The starting design is a 64-residue minibinder with three helices, modelled against a Roadblock/LAMTOR2 domain-containing protein from Micromonospora. Its first two helices lie across a helical patch of the target, while the third reaches toward the target's tail. All structures and changes in binding described here are computed, not measured.

Target sequence: MDVDTMVGTELLRLRRRRPEVAGAVLAGTDGLVIGSDLPGTEATHLAALAAAGFGVASRVATTVRRGAFQEALVRTAGGTVVTYPAGRDALLTLIADTTDDLEGLHAEARKVAHRAGSALDARPRAATPDAHAPLAHRPARTTLPRRTTHHTWSRPPIR

Starting binder: DASILLRILLETVRNILEKNNYSEESKEVGRIILKAIFDIYMEYGGDEDVKRRYEELYRIVYSN

A model of the two together, with the target as the first chain:
Amino acid sequence: MDVDTMVGTELLRLRRRRPEVAGAVLAGTDGLVIGSDLPGTEATHLAALAAAGFGVASRVATTVRRGAFQEALVRTAGGTVVTYPAGRDALLTLIADTTDDLEGLHAEARKVAHRAGSALDARPRAATPDAHAPLAHRPARTTLPRRTTHHTWSRPPIR
Amino acid sequence: DASILLRILLETVRNILEKNNYSEESKEVGRIILKAIFDIYMEYGGDEDVKRRYEELYRIVYSN
Repeated sequence: MDVDTMVGTELLRLRRRRPEVAGAVLAGTDGLVIGSDLPGTEATHLAALAAAGFGVASRVATTVRRGAFQEALVRTAGGTVVTYPAGRDALLTLIADTTDDLEGLHAEARKVAHRAGSALDARPRAATPDAHAPLAHRPARTTLPRRTTHHTWSRPPIR
Repeated sequence: DASILLRILLETVRNILEKNNYSEESKEVGRIILKAIFDIYMEYGGDEDVKRRYEELYRIVYSN
């Protein structure tokens, strides 16, 4: 079973066992979607925001020295959004329509995140251009040069 | 103000872009996060270092 089919199966299993789950995204810690049952734009937005939240939450965890990150939870008026680690380099983020009885949800979600994460970790590390060992044939690694702008912010920020 | 938080988020964007060699997919992720950074900056404030870093990343993720 390839990784894409396995991820889809695990997300379906999560929804089947926890009907309050309205949607889920498995994505890299870099916000790139691996699999989801949400519409593409929604999955992309949630994955990106989960990666940002993980960056902050990881910093909190290391700062307080109480062990590794386990989950980050956002409670809304109508539901809950939770992000869990999934192996070395991925995150499972789910949307649930409930704000209570979360212990069962966490337990099932962690099992799904562990299975999906273990499958992802077992893949050869060719998921990114620089994941390989020697880089003798990698593309040019020239980053865009930092430009000095004339002390004016020239473009309106995004809304 | 929110300068420490905003620097963490800006660093996150930079790391994502660098790890992915500035691919279009990673630029899309960067644009999404930069929108959140902008909202936080406008609500809670940030120093000139935050503004400068935001503008640098903005030019990268909104360029062809």

On the binder's first helix, Leu5, Ile8 and Leu9 gather around target Val56, and Asn20 hydrogen-bonds to target Asp30. From the second helix, Val29, Ile32 and Ile33 cover target Ala48 and its neighbours. On the third, Lys51 rests against target Trp153. Every edit below is made to the binder, starting from the running best.

The first candidate combines S3T, K35S and F38L, and the predicted effect is neutral. Leu38, on the second helix, picks up target Trp153 and Arg155, while Ser35 gives up a faint touch on target Arg159. Position 3 makes no steady contact either way. The starting design stays.

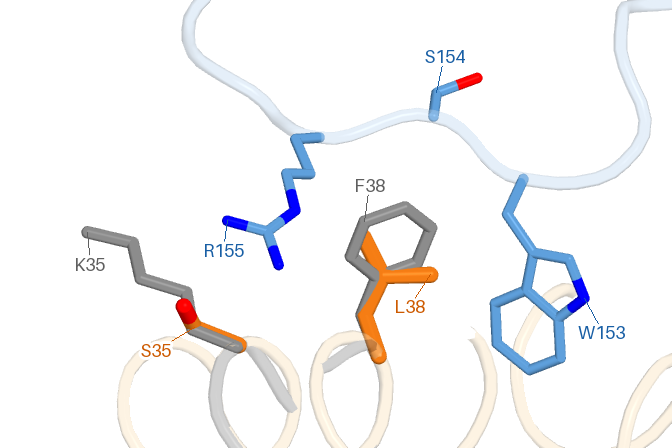
F38L and K35S near target Trp153, Ser154 and Arg155, with the old binder laid onto the new pose, old side chains gray, new ones orange and target residues blue. Dashes in these pictures mark polar contacts in a single prediction; only those that persist from model to model count as bonds in the text.

D49E makes no appreciable predicted difference. The edit lengthens an acidic side chain on the third helix, but neither version has a lasting contact with the target, so the running best is unchanged.

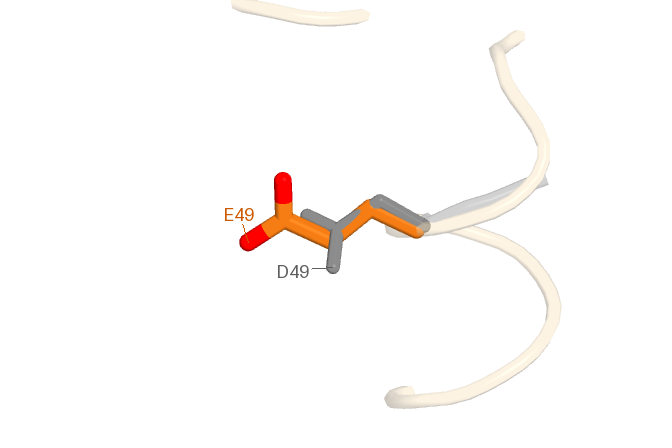
D49E, with the old binder laid onto the new pose and no target residue close enough to draw.

With R52K, predicted binding again stays level. Both residues are positively charged, and neither holds onto the target from this third-helix position. The pose shifts and binder Leu9 reaches target Ala52, but the edit is not kept.

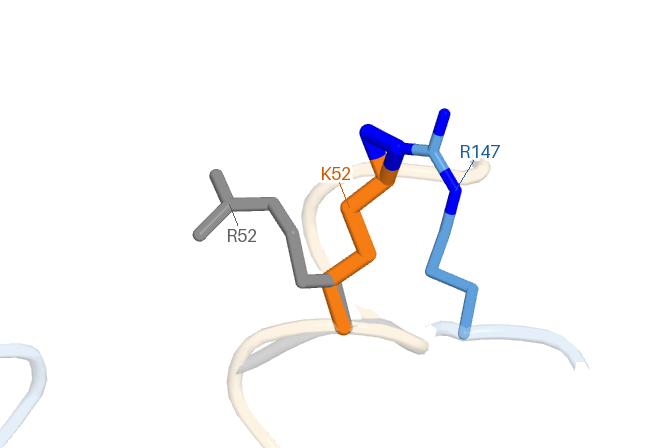
R52K near target Arg147, with the old binder laid onto the new pose.

For L9E, the predicted effect is positive. Leucine sat against target Val56, and glutamate lies against both Val56 and Ala52. An acid is a surprising fit for two nonpolar residues. Its carbon stem may do the packing while its charged tip stays in water, though the contacts don't establish this. L9E joins the running best.

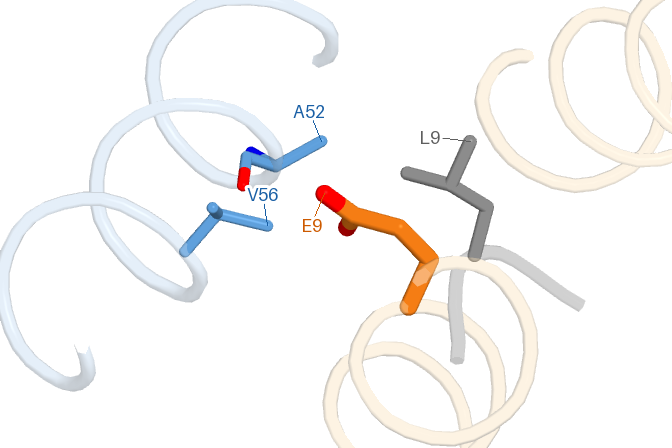
L9E beside target Ala52 and Val56.

Together, Y22L, M42E and D49E have a positive predicted effect. In the loop after the first helix, position 22 trades target His137 for Leu144, a natural partner for leucine. Binder Arg14 and Glu18 also settle against Leu144, and Glu18 against target Thr142. On the second helix, Met42 merely leaned on target Trp153, whereas Glu42 hydrogen-bonds to it.

Glu49 still has no steady partner and did little alone, so the other two edits are likelier contributors, though their shares are unknown. All three are carried forward.

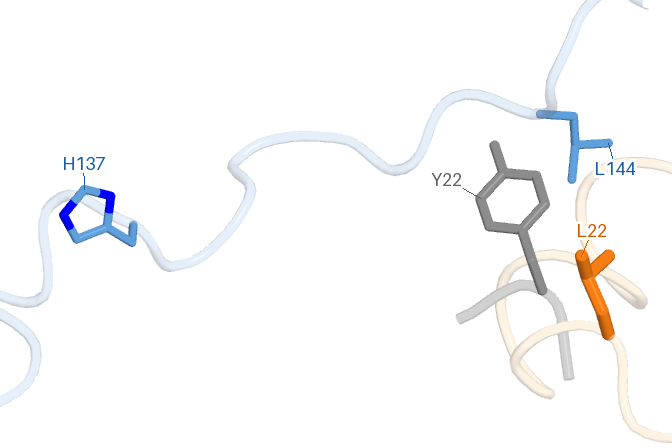
Y22L with target His137 and Leu144.

R52E leaves the prediction about where it was. It removes a positive charge from beside target Arg146, but the glutamate only grazes target Arg147, and the binder's own Arg59 now sits near that arginine. One repulsion may simply replace another. Arg52 stays.

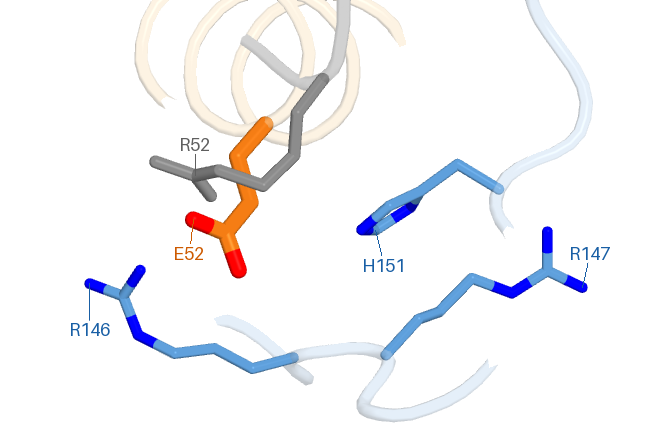
R52E among target Arg146, Arg147 and His151.

The predicted effect of L5E, E9M and S26Y is strongly negative. Previously, Leu5 and Glu9 covered target Val56, and Ser26 on the second helix brushed target Leu32. The variant has no reliable pose, so there are no new contacts to compare and no single edit to blame. The set is dropped.

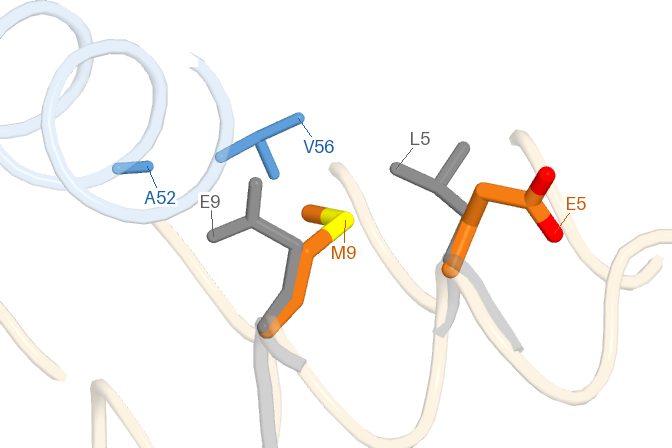
E9M and L5E near target Ala52 and Val56, with the variant laid onto the earlier design's pose.

Combining E9L, K19R and A36V gives a large negative predicted effect. Arg19 gains a hydrogen bond to target Thr29, and Val36 skims target Leu49 just as alanine did. However, the restored Leu9 hardly reaches target Ala52 and Val56. Binder Leu5 also loses Val56, Glu18 loses target Thr142, and Ile33 loses target Ala48. The new bond apparently cannot offset this loosening, and none of the edits is kept.

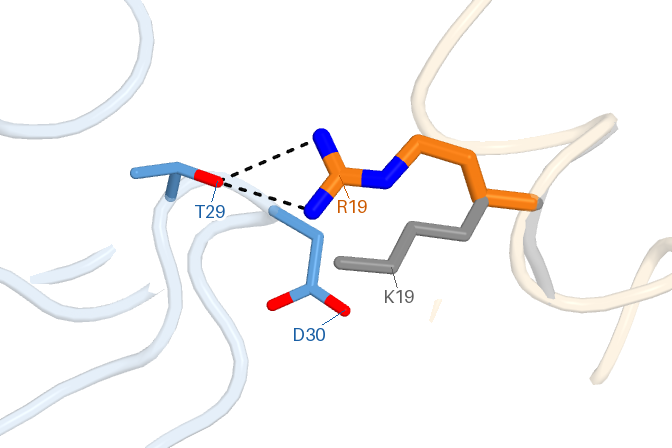
K19R beside target Thr29 and Asp30.

L5Y is neutral in the prediction. Tyrosine covers target Val56 as leucine did, suggesting that this first-helix position has room for a ring but gains little from it. Leu5 remains for now.

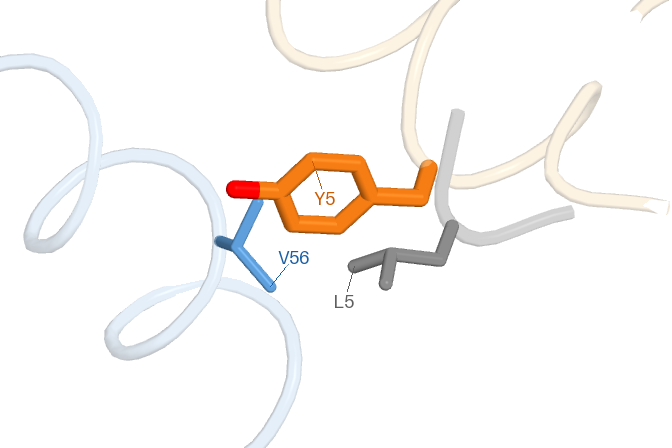
L5Y against target Val56.

When L5Y comes with N15R and R53E, the predicted effect is positive. Tyr5 again lies on target Val56. Arg15 lightly touches target Thr29, where asparagine had no partner, and position 53 stays out of contact. Elsewhere, binder Glu42 gains a salt bridge to target Arg155, and binder Tyr62 meets target Pro156.

Since L5Y did little alone, the benefit probably needs one or both of the other edits. Swapping arginine for glutamate could suit the arginine-rich tail at a distance, but that is an inference. This candidate becomes the running best.

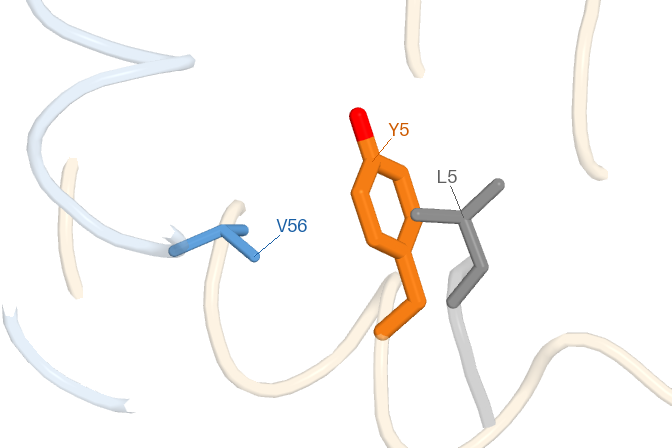
L5Y beside target Val56.

V29T, R52M and Y58F together have a sharply negative predicted effect. Thr29 keeps valine's contacts with target Gly31 and Ala48 but brings a hydroxyl into a snug spot. Met52 exchanges a faint touch on target Arg146 for one on Arg147. On the third helix, Phe58 lies along target Ser154, Arg155 and Pro156, but lacks the hydroxyl for tyrosine's hydrogen bond to the Arg155 backbone. Either hydroxyl change could be costly, and the set is discarded.

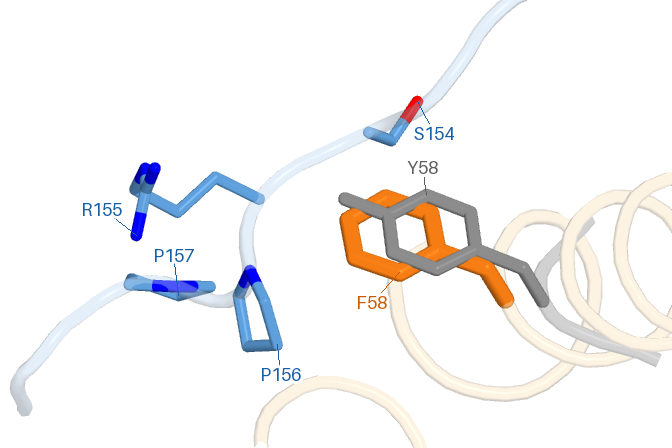
Y58F alongside target Ser154, Arg155, Pro156 and Pro157.

For E9Y alone, the predicted effect is large and negative. Tyrosine still contacts target Ala52 and Val56, and binder Glu11 even gains a salt bridge to target Arg59. The contacts don't explain the loss, although the ring's bulk or the missing charge might. Glu9 stays.

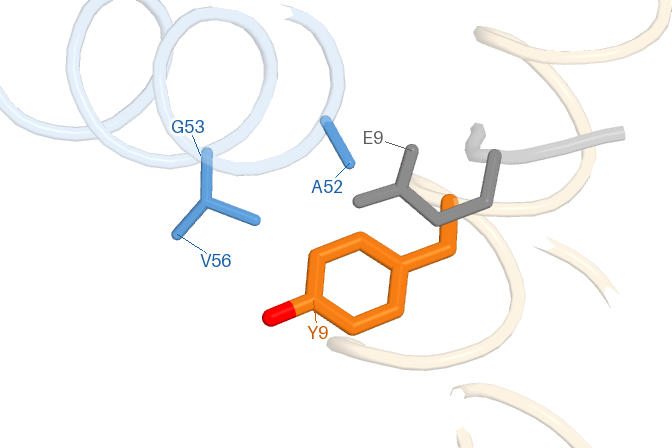
E9Y over target Ala52, Gly53 and Val56.

E9A, N20S and N21S push predicted binding far in the negative direction. Ala9 no longer reaches target Ala52 or Val56, and Ser20 loses asparagine's hydrogen bond to target Asp30. Binder Lys19 also loses its salt bridge to Asp30, and Glu28 leaves target Thr44. In return, Ser21 in the loop only brushes target Ala140 and Thr142. Shorter side chains seem to loosen the first helix at two places, and the edits are set aside.

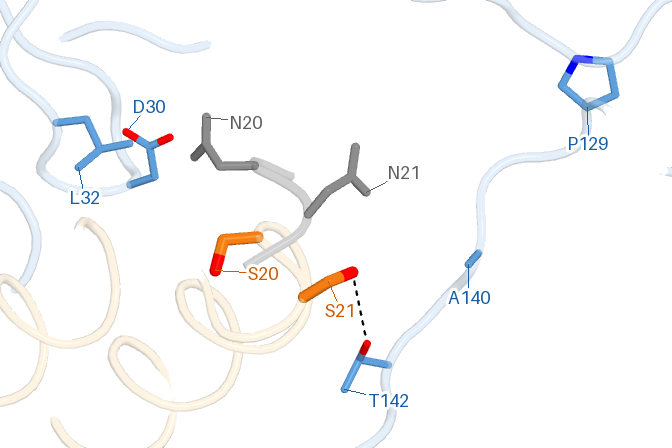
N21S and N20S near target Asp30, Leu32, Pro129, Ala140 and Thr142.

V29H has a strongly negative predicted effect. Valine nestled against target Gly31 and Ala48, whereas the histidine variant cannot be placed with confidence. Such small target residues let the binder's helix come close, probably leaving little room for a polar ring. Val29 is retained.

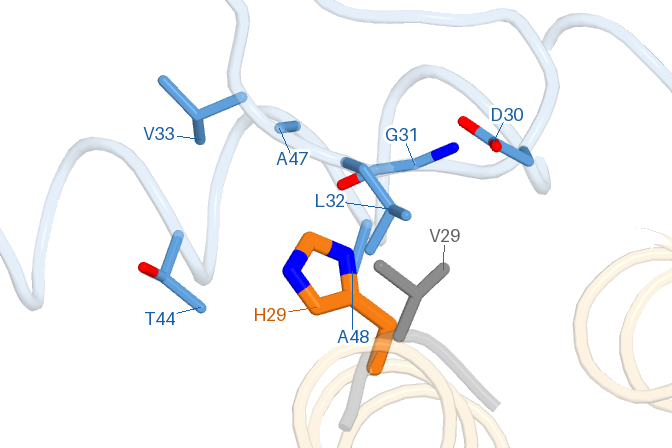
V29H with target residues including Gly31, Thr44 and Ala48.

With E9D, E11N and K35R, the predicted effect is heavily negative. Asp9 keeps the charge but, one carbon shorter, scarcely reaches target Ala52 and Val56. Position 11 has no steady contact before or after. Arg35 keeps lysine's contact with target Pro156 and hydrogen-bonds to its backbone, yet brings positive charge close to target Arg155.

The pose shifts, adding some packing along the tail but breaking binder Glu42's hydrogen bond to target Trp153 and binder Glu55's contact with target Thr152. Lost reach and charge repulsion may both matter, and the running best stands.

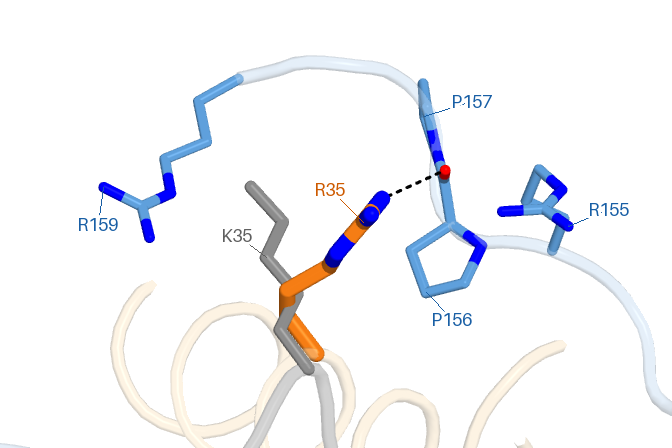
K35R near target Arg155, Pro156, Pro157 and Arg159.

A large negative predicted effect follows from E9W, F38Y and R52D. Trp9 still lies on target Ala52 and Val56. Tyr38 adds target Ser154 to phenylalanine's contacts, and Asp52 leaves its light touch on target Arg146 to meet Thr149 and hydrogen-bond to the His150 backbone. Binder Glu42, though, loses its salt bridge to target Arg155. The result echoes E9Y without isolating the tryptophan, and nothing is carried forward.

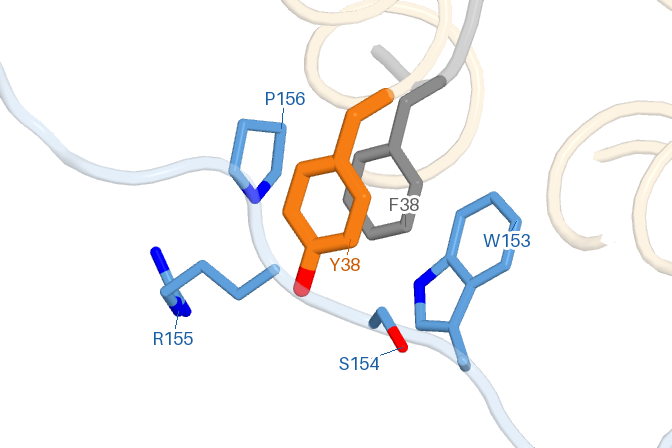
F38Y alongside target Trp153, Ser154, Arg155 and Pro156.

On its own, S26Y is strongly negative in the prediction. Where serine just brushed target Leu32, tyrosine presses against it and hydrogen-bonds to target Asp30. Meanwhile, binder Lys19 and Asn20 both lose their bonds to Asp30. The ring appears to displace a better arrangement, so Ser26 stays.

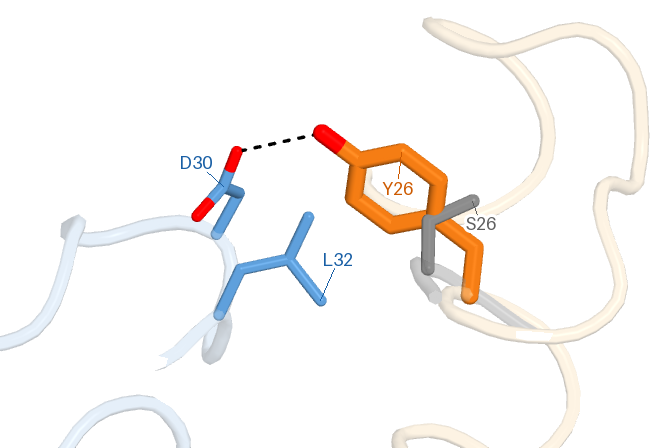
S26Y beside target Asp30 and Leu32.

The predicted effect of L17V is negative. Leu17, on the first helix, had no steady target contact, and valine barely reaches target Leu144. Even so, three contacts disappear: binder Lys19 with target Asp30, Glu42's hydrogen bond with target Trp153, and Glu55 with target Thr152. Leucine may support the binder's own fold, which the smaller, less helix-friendly valine could unsettle. The edit is not kept.

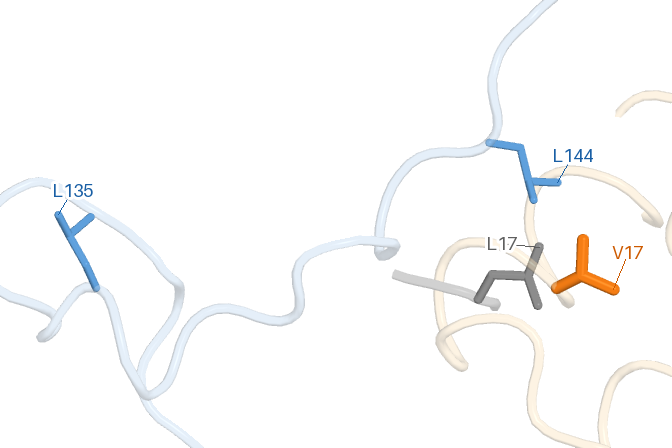
L17V near target Leu135 and Leu144.

The best design overall carries L5Y, L9E, N15R, Y22L, M42E, D49E and R53E. Its predicted binding is far better than the starting design's, and its interface is modelled with confidence.

Final binder: DASIYLRIELETVRRILEKNNLSEESKEVGRIILKAIFDIYEEYGGDEEVKREYEELYRIVYSN

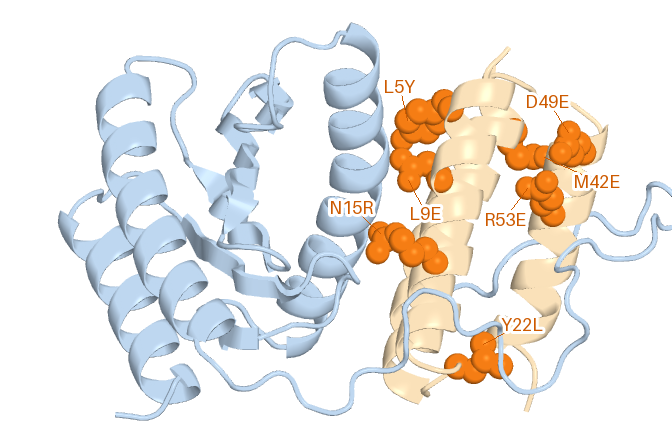
The final complex, with the target pale blue, the binder pale orange and side chains that differ from the start as orange spheres.

On the target's helical patch, the predictions favor close, mostly nonpolar packing. Binder Val29, Ile32 and Ile33 cover the area around target Ala48, while Ile8 and either leucine or tyrosine at position 5 cover target Val56. Position 9 does best with glutamate: every candidate that replaced it fared much worse, although only leucine and tyrosine were compared with it in isolation. At target Asp30, the favored partners are binder Lys19 and Asn20, with a small Ser26 leaving them room and Leu17 perhaps supporting them.

Along the target's tail, from Thr152 to Pro157, the predictions favor aromatic packing combined with hydrogen bonds. Binder Phe38, Tyr41, Tyr54, Tyr58 and Tyr62 supply the rings. Glu42 bonds to target Trp153 and Arg155, while Tyr54, Glu55 and Tyr58 bond to the tail's backbone. Binder positions 49 and 52 tolerate the single swaps tried. The changes to avoid are bulky rings at positions 9, 26 and 29, and new contacts that come at the cost of the existing bonds to target Asp30 and Trp153.